Side-chain substitutions in a minibinder against FlgC

The target is the flagellar biosynthesis protein FlgC from Sphingomonas.

Target sequence: MIATNIALTGVQASVARINVSAQNVANANTTGETAKAVTAASAIGKTVNHAYQPIAIYQAAAAAGGVNAKPVPAVPGTQMRYDPESQDADADGNIEAPDVDLASEDVEQRKALFSFRANLSVLRTQDQMMGSLLDTRV

Starting binder: RHHMLRRLARLIHKAKDQGGASPADQREILRLPREGGFSPKEYILALTADRPEKVQKQLRRTIRASQ

The predicted pose of the binder on its target:
Amino acid sequence: MIATNIALTGVQASVARINVSAQNVANANTTGETAKAVTAASAIGKTVNHAYQPIAIYQAAAAAGGVNAKPVPAVPGTQMRYDPESQDADADGNIEAPDVDLASEDVEQRKALFSFRANLSVLRTQDQMMGSLLDTRV
Amino acid sequence: RHHMLRRLARLIHKAKDQGGASPADQREILRLPREGGFSPKEYILALTADRPEKVQKQLRRTIRASQ
């Protein structure tokens, strides 16, 4: 059914949104070395601790109906922060930290869960109509 | 029960890869949650089971807080 496939794209998009947001929250404190420290270490082949790059969702209408949701890097994704006691701090006492707004991510996750449940409701309605048709044949 | 959730997750991912579910796959996608009695929580967790553990822990926390 066309309606079933449209609802499936909504389920898939909602799952993508909540996955990305949960990932951003889970990694909000995954800090790393500054861009200068990373560049210097790369020049001599030294391994460095990279900050987590947050992800955003780009969503567009699909040609067949419904939506496509695609993860893309957030821009700007990280910011420099003064934390001289961090293991990742450079000579100036700076680290690179993910630019994650926890309140915004919480709102996004709640919206994605609502959308997920709405699309599930469409699928359940389709299932109930299929079950009724089978019952009326007896 | 875990086999039904794994199959459901595979069917949803297959549908995404193919740009839609075949009629046979649509019937299974509708059947499995009904027969397994899956809550919305179980459904979304099955669809995210391929994520790193700390992401799954955050998802479980978020779902718990919103219900």

All structures and binding effects here are computed, not measured, and may be mistaken.

Problem 1. How does the binder fare with Ile12→Leu in helix 1 and Val55→Leu in helix 4? Solution. It ranks lower than the starting design, which remains the incumbent. Ile12 lies against target Leu8 and makes a backbone hydrogen bond to target Gln12, while Val55 meets target Ala22 and Gln23. Both sites stay hydrophobic, suggesting that shape matters, but the variant has no reliable pose.

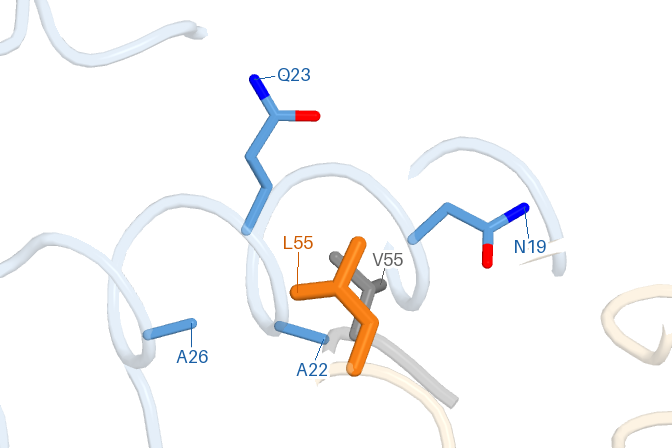
Val55→Leu near target Ala22 and Gln23, with the old side chain gray, the new one orange and target residues blue. Here and below, any dashes link polar atoms that lie close in one sampled model; a bond that most other predictions lack is treated as absent in the text.

Problem 2. What follows from Arg51→Ser in a loop and Leu59→Ile in helix 4? Solution. The variant scores below the incumbent. Arg51 rests on target Asn19, and Leu59 on target Ile18 and Ala22. Serine may be too short to keep its contact, though the pose is uncertain and neither substitution is isolated.

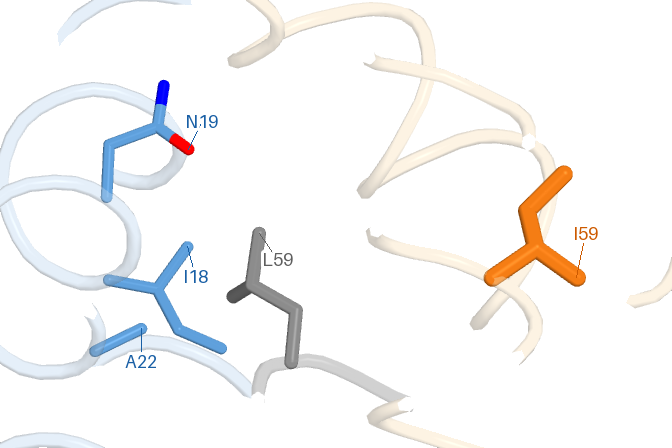
Leu59→Ile, overlaid on the earlier pose, near target Ile18 and Ala22.

Problem 3. What does Leu59→Pro do in helix 4? Solution. It is predicted to impair binding. The variant cannot be placed with confidence, but proline has less side chain to offer target Ile18 and Ala22 and, lacking a backbone NH, probably disturbs the helix.

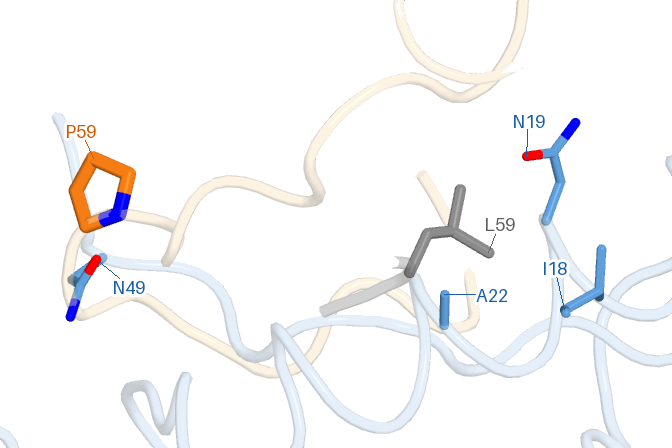
Leu59→Pro, overlaid on the earlier pose, near target Ile18 and Ala22.

Problem 4. How does Ile44→Arg in helix 3 compare? Solution. The modelled interaction gets weaker. Ile44 occupies a hydrophobic patch formed by target Val15, Ile18 and Phe116. Burying a charge there is likely costly, although where the arginine ends up is unclear.

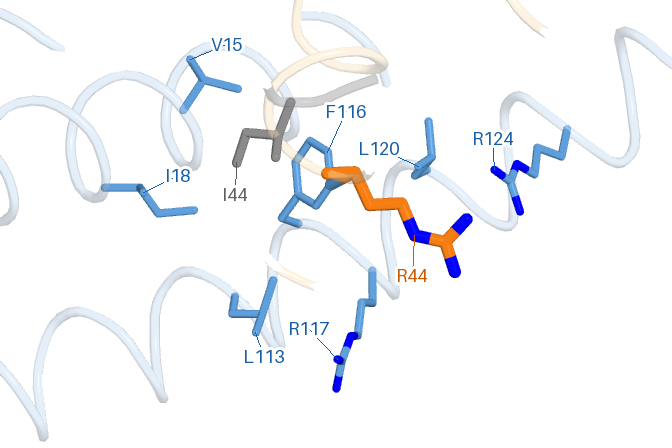
Ile44→Arg among target Val15, Ile18 and Phe116.

Problem 5. What is the effect of Val55→His in helix 4? Solution. It is predicted to be harmful. Valine fits against target Ala22 and Gln23, where a larger, more polar ring may be hard to accommodate. No dependable pose confirms this.

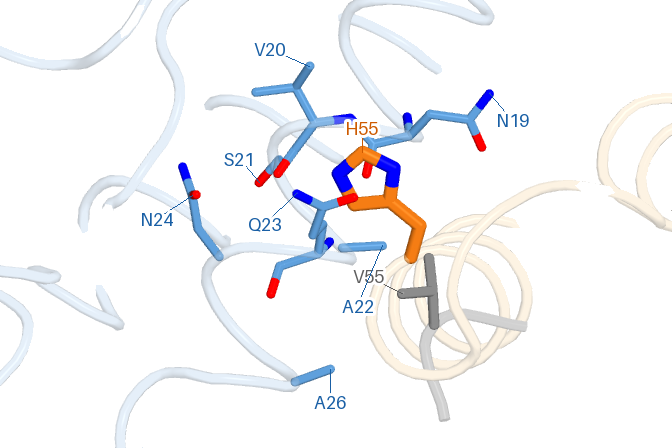
Val55→His, overlaid on the earlier pose, beside target Ala22 and Gln23.

Problem 6. Where does a variant with Leu30→Thr in helix 2 and Ser66→Glu in helix 4 rank? Solution. It ranks lower. Leu30 contacts target Leu123 and Asp127, whereas Ser66 only grazes target Arg110 and Leu113. Threonine's smaller nonpolar surface is a plausible cause, but the placement is uncertain and glutamate may contribute.

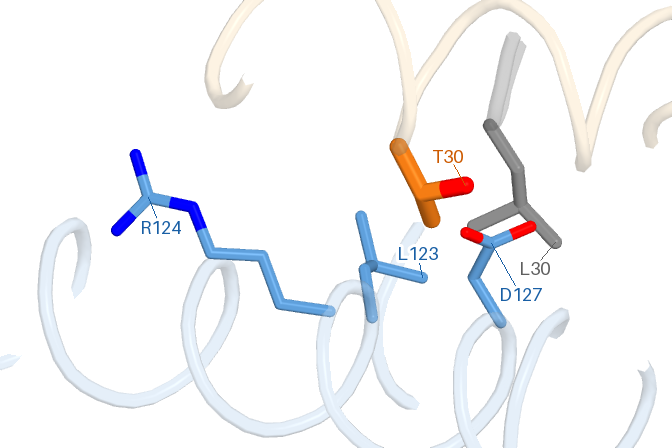
Leu30→Thr beside target Leu123 and Asp127.

Problem 7. Does Lys54→Arg in helix 4 make a difference? Solution. The variant scores below the incumbent. Lys54 lies along target Ala26 and hydrogen-bonds to target Asn27. Arginine keeps the charge, so its broader tip may be the difficulty, though its contacts are unresolved.

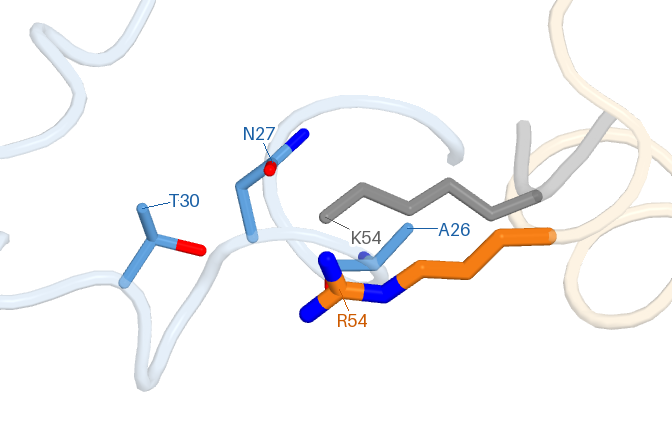
Lys54→Arg near target Ala26 and Asn27.

Problem 8. What happens with Ile44→Tyr in helix 3 and Val55→Leu in helix 4? Solution. Together they are predicted to impair binding. Both enlarge side chains already touching the target, the first at its Val15, Ile18 and Phe116, the second at its Ala22 and Gln23. Crowding is a reasonable guess, with no trustworthy pose to check it against.

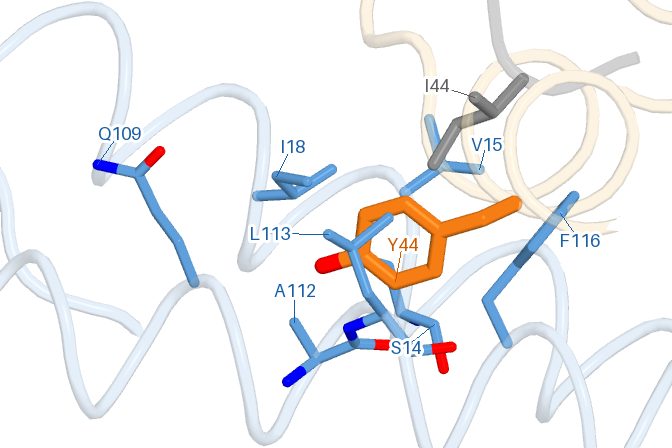
Ile44→Tyr, overlaid on the earlier pose, among target Val15, Ile18 and Phe116.

Problem 9. How do Arg34→Leu in helix 2 and Leu47→Val in helix 3 fare? Solution. The modelled interaction weakens. Leucine cannot replace the salt bridge from Arg34 to target Asp127, and valine may fall short of target Val15, which Leu47 touches. Either could matter, and the new arrangement is uncertain.

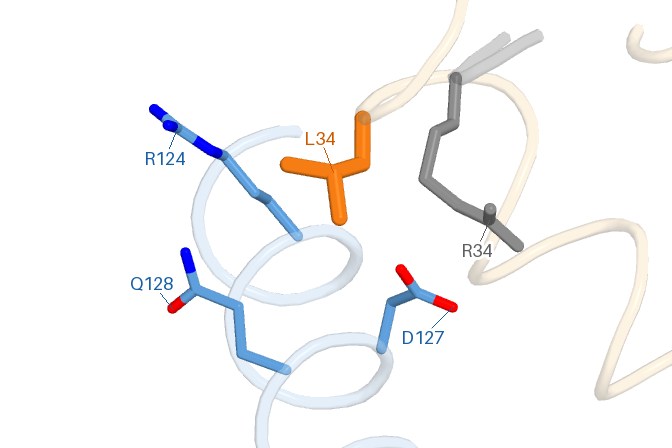
Arg34→Leu near target Arg124 and Asp127.

Problem 10. What does Gln58→Val do in helix 4? Solution. The variant ranks higher and becomes the incumbent. Valine keeps glutamine's contacts with target Ala22 and Val25 and adds target Ala26. A compact hydrophobic side chain probably suits these small nonpolar residues better than a flexible amide does.

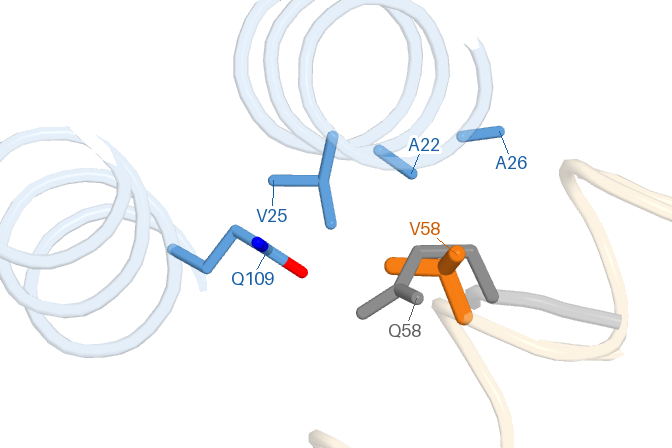
Gln58→Val beside target Ala22, Val25 and Ala26.

Problem 11. With Val58 in place, what comes of Leu59→Ile and Ile63→Leu in helix 4? Solution. The pair is predicted to improve binding, and both are carried forward. Ile59 still meets target Ile18 and Ala22, while Leu63 settles against target Leu113, which Ile63 only brushed. Elsewhere, binder Ile12 gains contact with target Leu8 as binder Ile29 loses it, binder Ile44 trades target Val15 for Leu113, and binder Gln26 loses a hydrogen bond to the backbone of target Met1. Closer packing around Leu113 may explain the gain, but neither substitution can take sole credit.

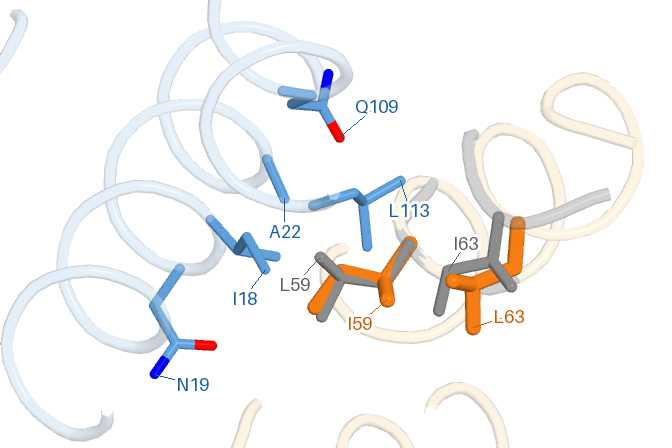
Leu59→Ile and Ile63→Leu near target Ile18, Ala22 and Leu113.

Problem 12. How does Lys41→His in helix 3 fare alongside Lys54→Arg in helix 4? Solution. The variant scores far below the incumbent. Lys41 scarcely reaches target Arg117, while Lys54 engages target Ala26 and Asn27. Lys54→Arg already ranked lower alone and probably contributes, but without a reliable pose the size of the drop is unexplained.

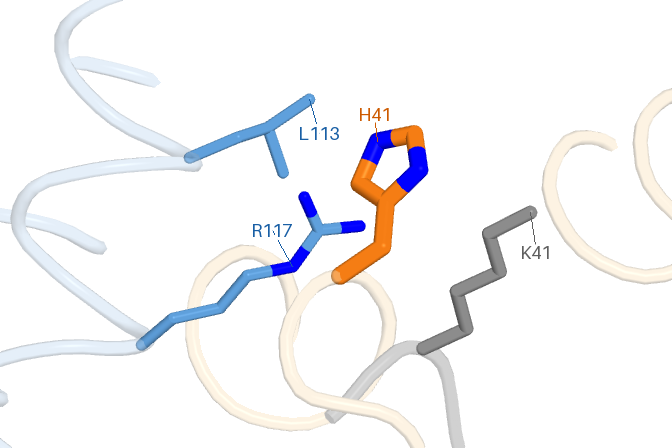
Lys41→His, overlaid on the earlier pose, near target Leu113 and Arg117.

Problem 13. What results from Lys16→Leu in helix 1 and Phe38→Tyr in a loop? Solution. The combination is predicted to be harmful. Leu16 still touches target Gln12, and Tyr38 retains a backbone hydrogen bond to target Arg124. Binder Ile29 regains target Leu8, but binder Ile12 loses its backbone hydrogen bond to target Gln12, which may outweigh the added packing.

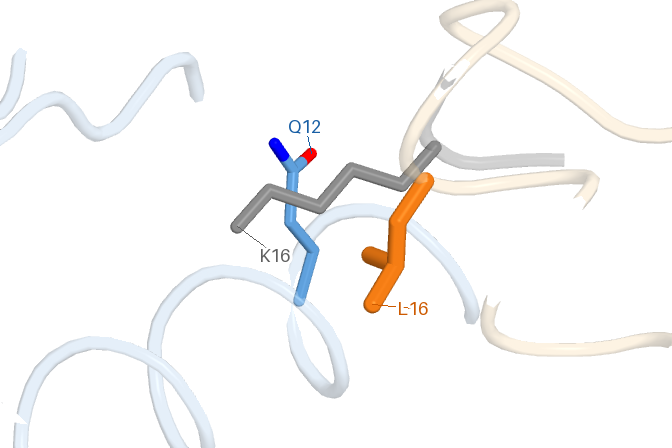
Lys16→Leu beside target Gln12.

Problem 14. Where does Ile44→Leu in helix 3 rank? Solution. It ranks higher, giving a new incumbent. Leucine keeps target Ile18 and Phe116 but leaves target Leu113, and binder Pro40 loses contact with target Arg117. These losses do not explain the gain; leucine's greater preference for helices might play a part.

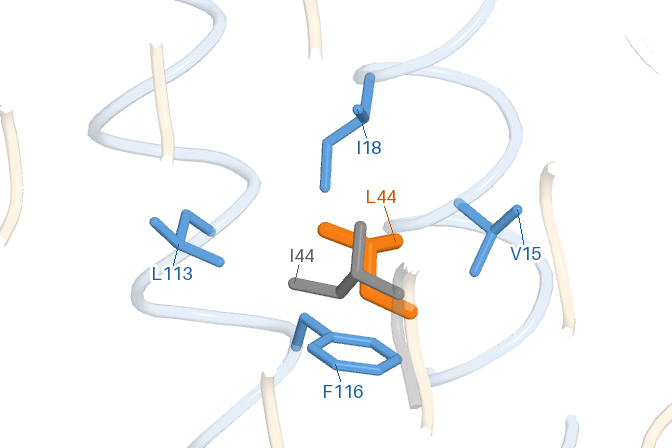
Ile44→Leu among target Ile18, Leu113 and Phe116.

Problem 15. What do Lys41→Glu and Tyr43→Ile do together in helix 3? Solution. The modelled interaction gets stronger, and both are kept. Lys41 had no steady partner, whereas Glu41 forms a salt bridge with target Arg117, which also gains a hydrogen bond from binder Ser66. Ile43 keeps tyrosine's contact with target Phe116 but gives up target Leu120. Pairing opposite charges is a likely benefit, although the two substitutions are not tested separately.

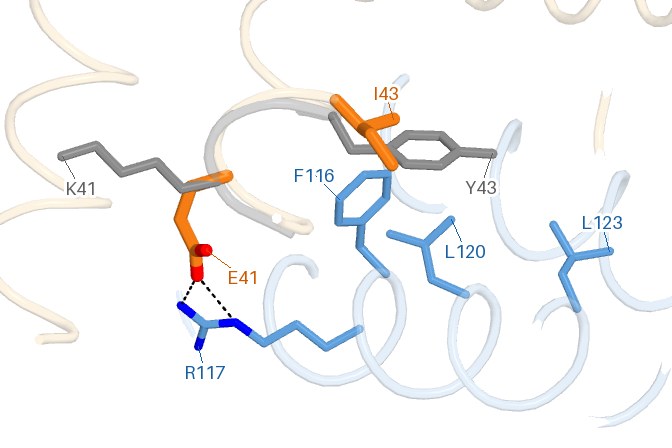
Lys41→Glu and Tyr43→Ile near target Phe116, Arg117 and Leu120.

Problem 16. What does the reversal Leu44→Ile do in this background? Solution. It is predicted to be harmless, ranking about the same, and the incumbent keeps Leu44. Either side chain contacts target Ile18 and Phe116, and with isoleucine binder Pro40 also reaches Phe116. Leucine's earlier advantage therefore seems to depend on its neighbours.

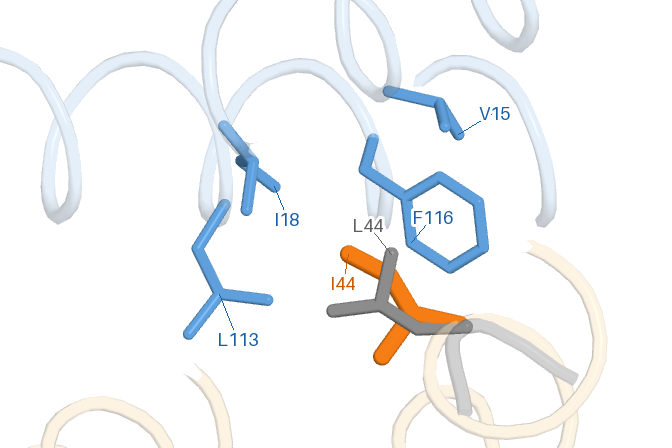
Leu44→Ile beside target Ile18 and Phe116.

The best design carries Lys41→Glu, Tyr43→Ile, Ile44→Leu, Gln58→Val, Leu59→Ile and Ile63→Leu. It ranks far higher than the start, and its interface is predicted with confidence.

Final binder: RHHMLRRLARLIHKAKDQGGASPADQREILRLPREGGFSPEEILLALTADRPEKVQKVIRRTLRASQ

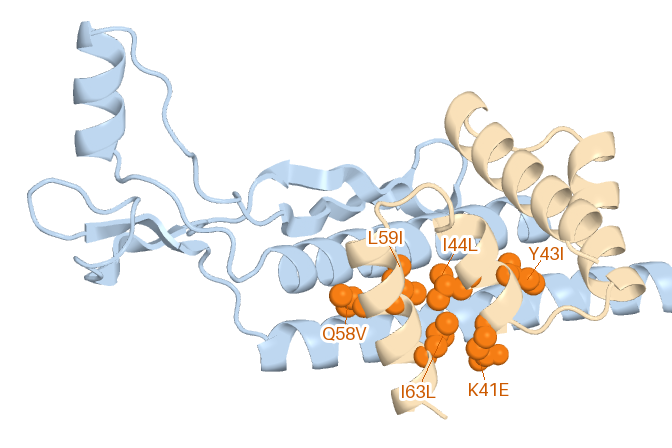
The final complex, with the target pale blue, the binder pale orange and side chains that differ from the start as orange spheres.

Against FlgC, the predictions favor aliphatic side chains of modest size along binder helices 3 and 4. Position 44 takes leucine or isoleucine against target Ile18 and Phe116. Valines at 55 and 58 suit the surface around target Ala22, and binder Ile59 and Leu63 are favored as a pair, facing target Ile18 and Leu113 respectively. Binder Ile12, Leu30 and Leu47 extend the nonpolar contact to target Leu8, Leu123 and Val15.

Around this core, the favored design matches polar partners: binder Glu41, introduced with Ile43, faces target Arg117, binder Arg34 faces target Asp127, and binder Lys54 faces target Asn27. The predictions argue against arginine at binder positions 44 or 54, histidine at 55 and proline at 59. Evidence from paired substitutions alone also cautions against tyrosine at 44, leucine at 55, smaller side chains at 30, 47 or 51, and removing the charge at 16 or 34.